Researcher: The target is the Coenzyme Q-binding protein COQ10 START domain-containing protein: MAGHTDNHIVIDAPLDLVWEMTNDVPNWPALFSEYASAEVLERDGDTVTFRLTMHPDEDGQVWSWVSKRTPDRDSRTVRAERVETGPFEFMHIFWEYTGEPGGGVRMRWVQDFHMKPAAPVDDEQMTAHLNRNTAVQMALIKDKVEAAAHAVTG

The starting nanobody, numbered sequentially along its chain, is: DVQLVESGGGLVQAGGSLRLSCAASGFGSNTYLIYWGRQAPGKGREWVSGIFVDSGSTYYADSVKGRFTISRDNAKNTLYLQMNNLKPEDTALYYCARWTDYSDYNTYWGQGTQVTVSS

A model of the two together, with the target as the first chain:
Amino acid sequence: MAGHTDNHIVIDAPLDLVWEMTNDVPNWPALFSEYASAEVLERDGDTVTFRLTMHPDEDGQVWSWVSKRTPDRDSRTVRAERVETGPFEFMHIFWEYTGEPGGGVRMRWVQDFHMKPAAPVDDEQMTAHLNRNTAVQMALIKDKVEAAAHAVTG
Amino acid sequence: DVQLVESGGGLVQAGGSLRLSCAASGFGSNTYLIYWGRQAPGKGREWVSGIFVDSGSTYYADSVKGRFTISRDNAKNTLYLQMNNLKPEDTALYYCARWTDYSDYNTYWGQGTQVTVSS
Repeated sequence: MAGHTDNHIVIDAPLDLVWEMTNDVPNWPALFSEYASAEVLERDGDTVTFRLTMHPDEDGQVWSWVSKRTPDRDSRTVRAERVETGPFEFMHIFWEYTGEPGGGVRMRWVQDFHMKPAAPVDDEQMTAHLNRNTAVQMALIKDKVEAAAHAVTG
Repeated sequence: DVQLVESGGGLVQAGGSLRLSCAASGFGSNTYLIYWGRQAPGKGREWVSGIFVDSGSTYYADSVKGRFTISRDNAKNTLYLQMNNLKPEDTALYYCARWTDYSDYNTYWGQGTQVTVSS
């Protein structure tokens, strides 16, 4: 059985700002605390292939991997996957942006994946981990985007 | 660099117990899992038991469930594996490792400590 997560957060900012900030891959180091760089390698139609590089850990070890993503502004969705799959047989990501009736934007983050046999965790254990980590990352994104929304209007 | 030093292995008869320790200088900011693995002669590495750093949740391989207990002392940066009711098939080099969700292999490995279970 493949692993599956479905998380969301409400970001109190205009939809266009949320979309632009979260889809601006080269500027992701300013948005995501864990990335040192995000480099576009190729553009093919709407699909962007890019390399994510983590900050060095306390021992100077640096990790990176290649992913690709295809934003669709009309449907306000993004579909992505890891090209360099690391510990996953596959990792597929879906983002969805929905305006809220009371204002703000609901950002939805879905992960569908399967762990390689050699990984030290299975799909159920990784699902629990991803739910915890994604909640933390979404809260950080919310703070950054809302701060930017305030600065633009102020 | 992270250094992982395993100790507590030895020769023990079936049914016996051993307690392994893994002293670490630190686990790094990107570590999601610290765990014990093992490798029997002529076999691939397999994981035995692990702890997620953020929640403290523990996991066990089916072959050791109910017999082994993993724990850690955060103040000492030390990981433990209590092994009870040992069987000859538990004979292996036991090592501790840290793992991130970015790589399909461990970032750091200890030298390992040999556990040999005689009949």

Modeller: All structures and outcomes here are a model's predictions, plausible but unverified by experiment.

Researcher: With that nanobody as the parent, how does Y35N+Y102F fare?

Modeller: The calculation strongly disfavors it. In the parent, framework Tyr35 rests on target Pro120, while CDR3 Tyr102 hydrogen-bonds to target Glu34 and lies against Met54, Trp63 and Trp65. The edits remove one tyrosine's ring and the other's hydroxyl, but the mutant has no reliable pose to show which matters.

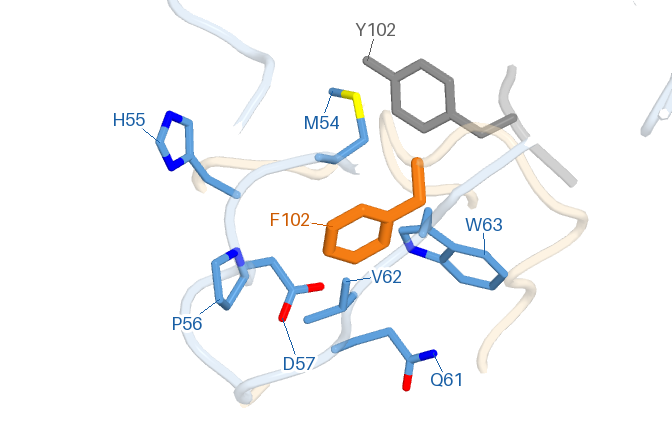
Y102F, overlaid on the parent's pose, with the old side chain gray, the new one orange and target residues including Met54 and Trp63 blue. Each close-up shows one of several predicted models, with close polar atoms joined by dashes; some don't hold up in repeat predictions, and the text doesn't count them.

Researcher: What about D54Q+D104W?

Modeller: It is much less likely to bind, by the model. CDR2 Asp54 forms a salt bridge with target Arg132, and CDR3 Asp104 with target Lys116. Both replacements are neutral, so lost charge pairing may explain why this mutant cannot be placed with confidence.

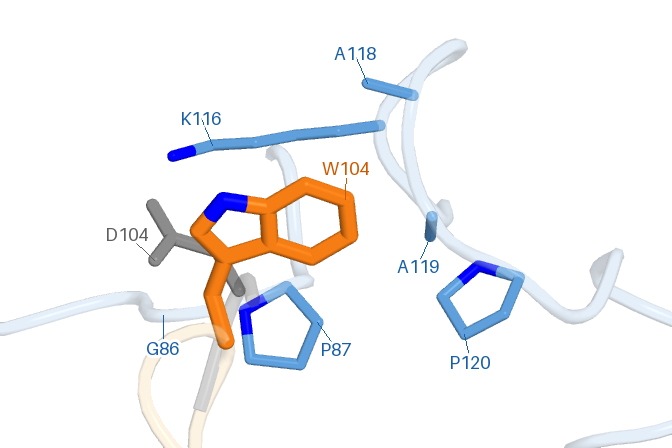
D104W with target Gly86, Pro87 and Lys116.

Researcher: And D101W+T107V, both in CDR3?

Modeller: The calculation disfavors it. The parent's Asp101 makes a backbone hydrogen bond to target Arg82, and its Thr107 touches target Trp63. Tryptophan trades charge for bulk, and valine swaps a hydroxyl for a methyl. Where either ends up is uncertain.

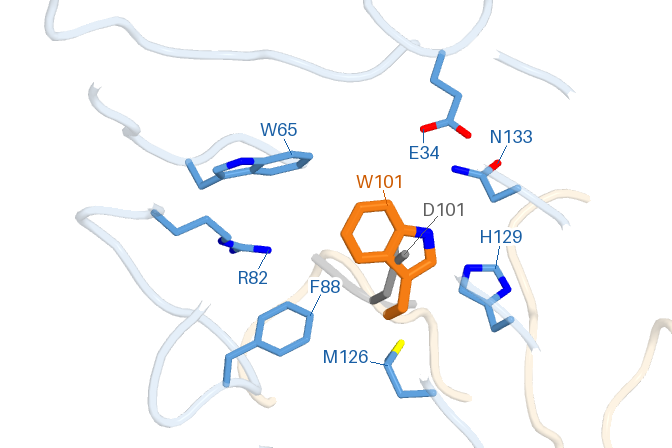
D101W with target Arg82, Phe88 and Met126.

Researcher: What does R98E+S103N do?

Modeller: It is heavily disfavored by the calculation, with no clear pose. In the parent's CDR3, Arg98 pairs with target Asp57 and Ser103 meets target Trp63. Glutamate would face an acidic loop, so repulsion is plausible, though the larger asparagine may contribute.

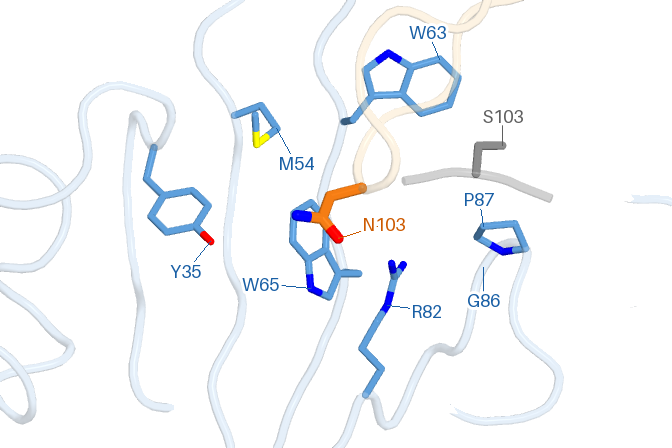
S103N, overlaid on the parent's pose, with target Trp63, Trp65 and Gly86.

Researcher: How about Y59F+W99F?

Modeller: By the model, binding becomes far less likely. CDR2 Tyr59 leans on target Gln125, and CDR3 Trp99 sits among the target's nonpolar Pro87, Met115, Pro120, Val121 and Met126. Phenylalanine may be too small to cover that patch, but the mutant's placement is unresolved, and binder position 59 also loses its hydroxyl.

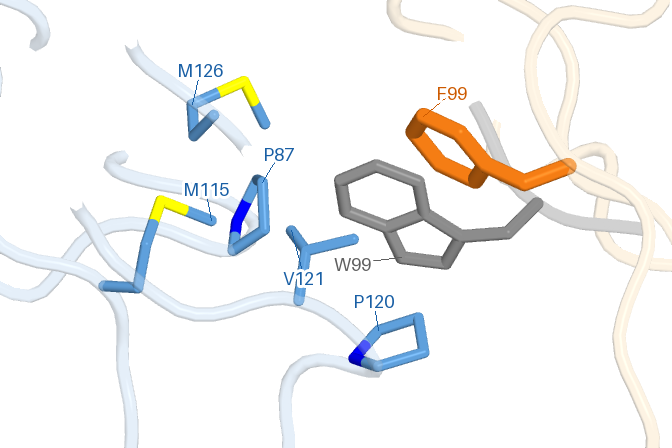
W99F, overlaid on the parent's pose, with target Pro87, Met115 and Met126.

Researcher: What happens with T100Y+T107V?

Modeller: The calculation strongly disfavors this pair. In CDR3, Thr100 only grazes target Trp63, while Thr107 rests against it. A tyrosine ring might crowd that space, though there is no dependable pose to confirm it.

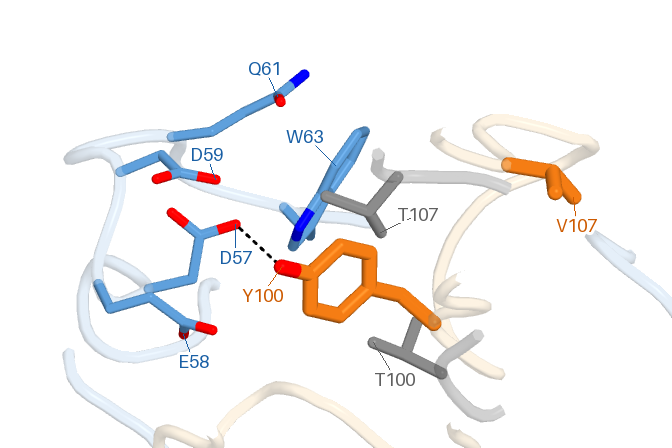
T100Y+T107V with target Asp57, Asp59 and Trp63.

Researcher: And D54N+D104E?

Modeller: This mutant is much less likely to bind, by the model, and its contacts are uncertain. Asparagine keeps the size but removes the charge facing target Arg132. Glutamate keeps the charge facing target Lys116 but lengthens the side chain. Either could disturb a salt bridge.

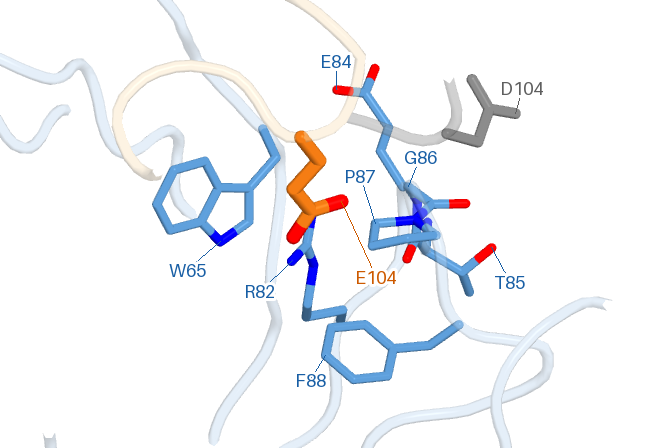
D104E, overlaid on the parent's pose, with target Arg82, Gly86 and Pro87.

Researcher: How does F52Q+T107Y compare?

Modeller: It is sharply disfavored by the calculation. CDR2 Phe52 lies against target Val121, Gln125 and His129, offering a flat nonpolar face that glutamine lacks. Binder Tyr107 would also need more room beside target Trp63. Without a trustworthy pose, both explanations remain guesses.

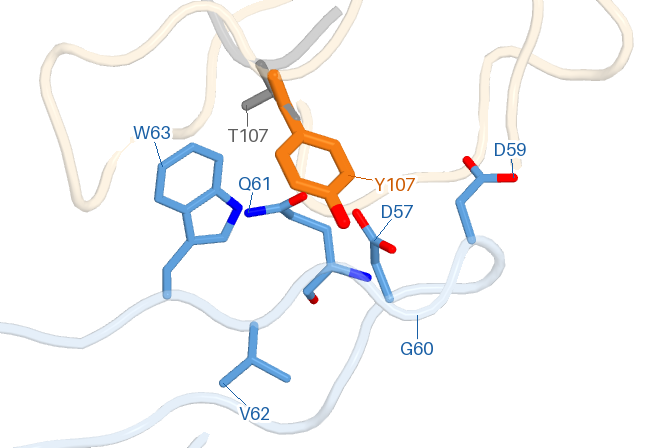
T107Y, overlaid on the parent's pose, with target Asp59, Gln61 and Trp63.

Researcher: What about D54G+Y108F?

Modeller: The model makes binding far less likely and settles on no clear arrangement. Glycine removes the side chain that pairs with target Arg132, and CDR3 Tyr108, which touches target Asp59, loses its hydroxyl. Every mutant so far that replaces binder Asp54 fares badly, suggesting that its charge matters, although none changes it alone.

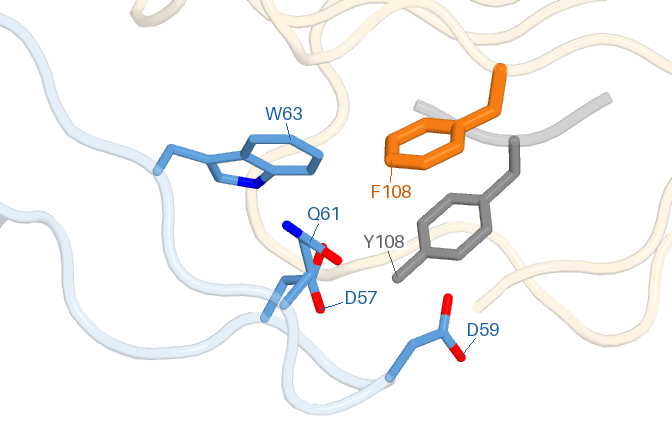
Y108F with target Asp57, Asp59 and Trp63.

Researcher: And W99V+Y102F?

Modeller: The calculation heavily disfavors it, so the starting nanobody remains the parent. Valine probably cannot span the nonpolar patch that binder Trp99 covers, and Phe102 lacks the hydroxyl for bonding to target Glu34. The new contacts cannot be assigned reliably.

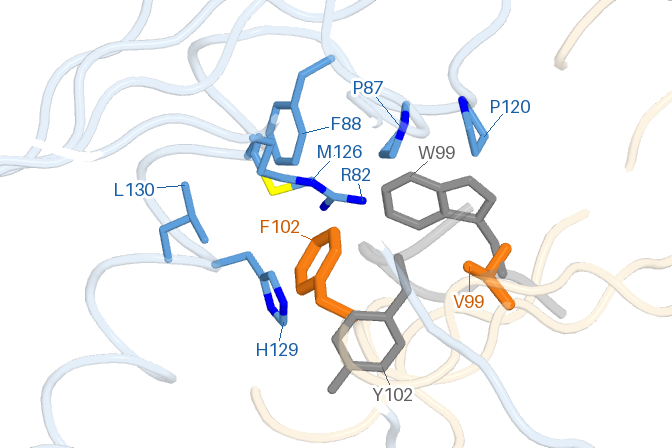
W99V+Y102F, overlaid on the parent's pose, with target Pro87, Phe88 and Met126.

Researcher: What does G28T+Y32I do in CDR1?

Modeller: It is strongly favored by the calculation and becomes the parent. Binder Gly28's backbone hydrogen bond to target Glu58 gives way to threonine resting against target Asp57 and Glu58. Binder Ile32 touches target His129, as the larger tyrosine does.

Elsewhere, binder Leu33 gains contact with target Val121, and binder Asp101 with target Phe88. Binder Arg98 shifts its salt bridge from target Asp57 to Asp59, which binder Tyr108 no longer touches. The gain may come from this wider resettling, and neither edit can take sole credit.

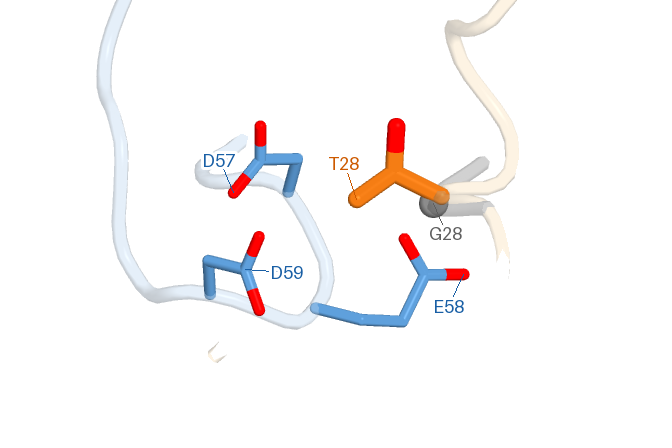
G28T with target Asp57, Glu58 and Asp59.

Researcher: How does T28G+Y102V fare on that parent?

Modeller: It is more likely to bind, by the model, and both edits carry forward. Binder Gly28 recovers its backbone bond to target Glu58, so threonine is dispensable here. Binder Val102 keeps target Trp63 and Trp65 and adds Ser64, giving up Met54 and a backbone bond to Arg82.

Meanwhile, CDR1 Asn30 reaches target Met54 and Trp63 and hydrogen-bonds to the backbone of His55. The smaller valine may leave room for it while still suiting the nonpolar tryptophan surface.

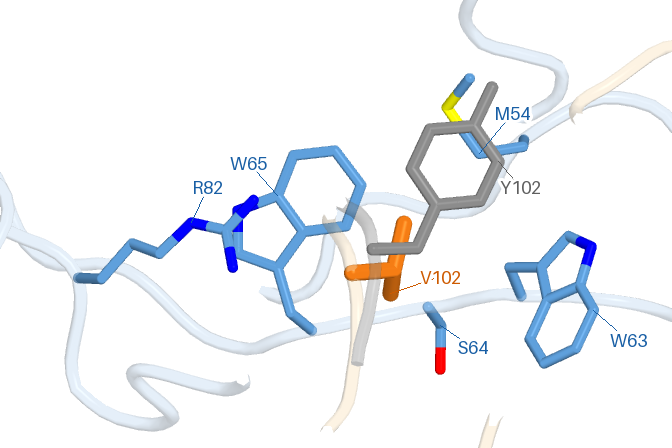
Y102V with target Met54, Trp63, Ser64 and Trp65.

Researcher: What about W99F+V102Y?

Modeller: The calculation strongly disfavors it. Binder Phe99 fails to reach target Met115. Binder Tyr102 regains target Glu34 and Met54, but the hydrogen bond from binder Ser55 to target Arg132 disappears, as does the bridge from binder Asp104 to target Lys116. Poorer coverage of the nonpolar patch and these polar losses may outweigh what tyrosine restores.

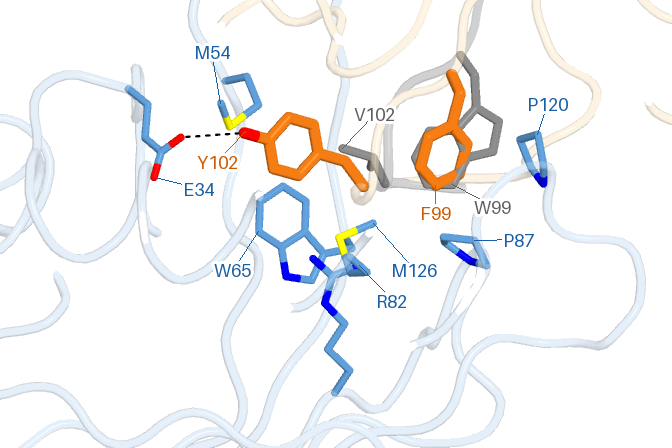
W99F+V102Y with target Glu34, Met54, Pro87 and Met126.

Researcher: And D54Q+D101M?

Modeller: Binding is much less likely, by the model. Binder Gln54 loses the salt bridge to target Arg132 and finds no lasting partner. Binder Met101 retains the backbone bond to target Arg82 and the contacts with Phe88 and Met126, and adds Leu130. That extra nonpolar contact apparently cannot make up for removing the negative charges.

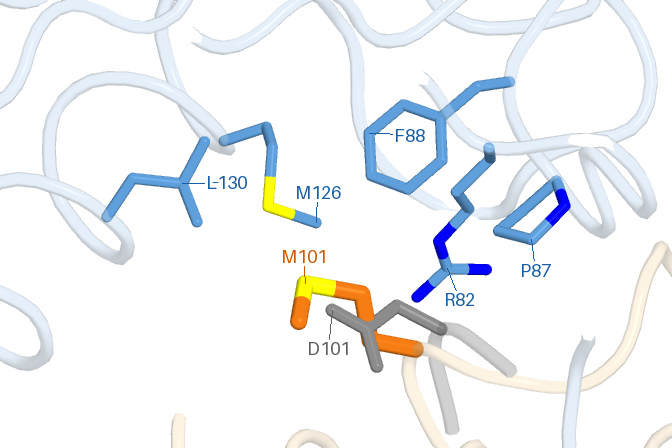
D101M with target Arg82, Phe88, Met126 and Leu130.

Researcher: What happens with T100N+S103D?

Modeller: The calculation favors this mutant, making it the parent. In CDR3, Asn100 stays against target Trp63, as threonine does in the previous parent. Ser103 only brushes target Gly86 and Pro87, whereas Asp103 lies on target Trp63. Binder Val102 lets go of target Ser64. Fuller coverage of the tryptophan may help, but the contacts do not explain why these polar side chains suit it.

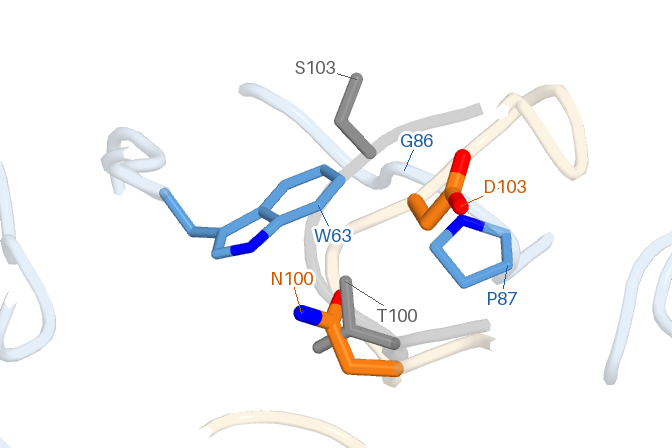
T100N+S103D with target Trp63, Gly86 and Pro87.

Researcher: How about S29T+S57P?

Modeller: It is about as likely to bind, by the model, so the parent stays. CDR1 Thr29 keeps serine's hydrogen bonds to target Asp57 and Glu58, probably because they run through the backbone. CDR2 position 57 hardly meets target Arg132 as either serine or proline. Binder Ser55 loses its hold on that arginine while binder Asp54 gains a hydrogen bond to target His129, and these may balance.

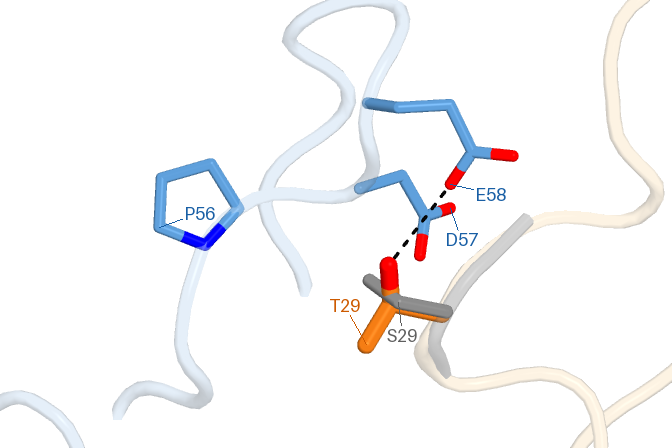
S29T with target Pro56, Asp57 and Glu58.

Researcher: And G28S+W99F?

Modeller: It is disfavored by the calculation. Binder Ser28 contacts target Asp57 more fully than glycine, but neighboring Ser29 and Asn30 lose their backbone bonds to that acidic loop. Binder Phe99 loses target Met115 and Met126. Either a shifted CDR1 or the smaller ring could be responsible.

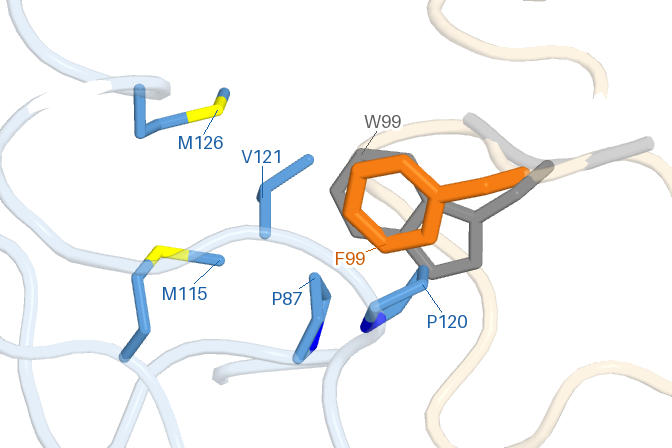
W99F with target Pro87, Met115, Pro120, Val121 and Met126.

Researcher: Which design ranks highest overall?

Modeller: The parent carrying Y32I+T100N+Y102V+S103D, which the calculation strongly favors over the start and places with confidence: DVQLVESGGGLVQAGGSLRLSCAASGFGSNTILIYWGRQAPGKGREWVSGIFVDSGSTYYADSVKGRFTISRDNAKNTLYLQMNNLKPEDTALYYCARWNDVDDYNTYWGQGTQVTVSS

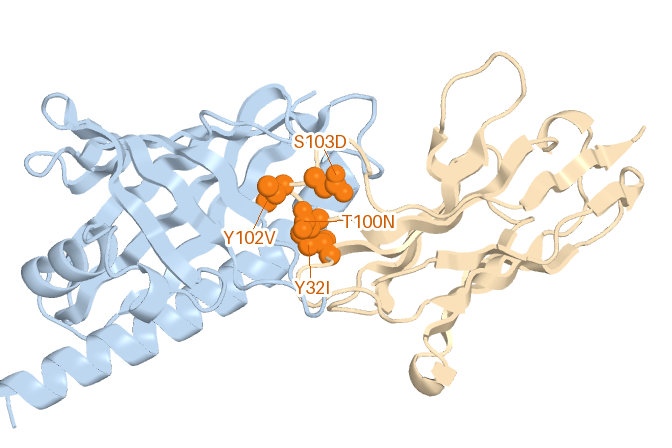
The whole final complex, with the target pale blue, the binder pale orange and the side chains that differ from the start as orange spheres.

Researcher: What does this target want from a binder?

Modeller: The predictions favor large aromatic side chains on its nonpolar surface: binder Trp99 across target Pro87, Met115, Pro120, Val121 and Met126, and binder Phe52 against target Val121, Gln125 and His129. Around these they favor complementary charges, with binder Asp54, Asp101 and Asp104 facing target Arg132, Arg82 and Lys116 respectively, and binder Arg98 facing target Asp57 and Asp59.

Modest side chains appear to suit target Trp63, which meets binder Asn100, Val102 and Asp103. In CDR1, the favored combination puts Ile32 on target His129 and keeps Gly28, with Ser29 and Asn30 hydrogen-bonding to the acidic loop.

The predictions disfavor mutants that shrink binder Trp99, neutralize Asp54, alter Asp104, reverse Arg98's charge, strip the ring from Tyr35 or Phe52, or add one at position 100, 101 or 107. Because the edits come in pairs, each preference is an inference, best supported at Trp99 and Asp54, where the pattern recurs with different partners.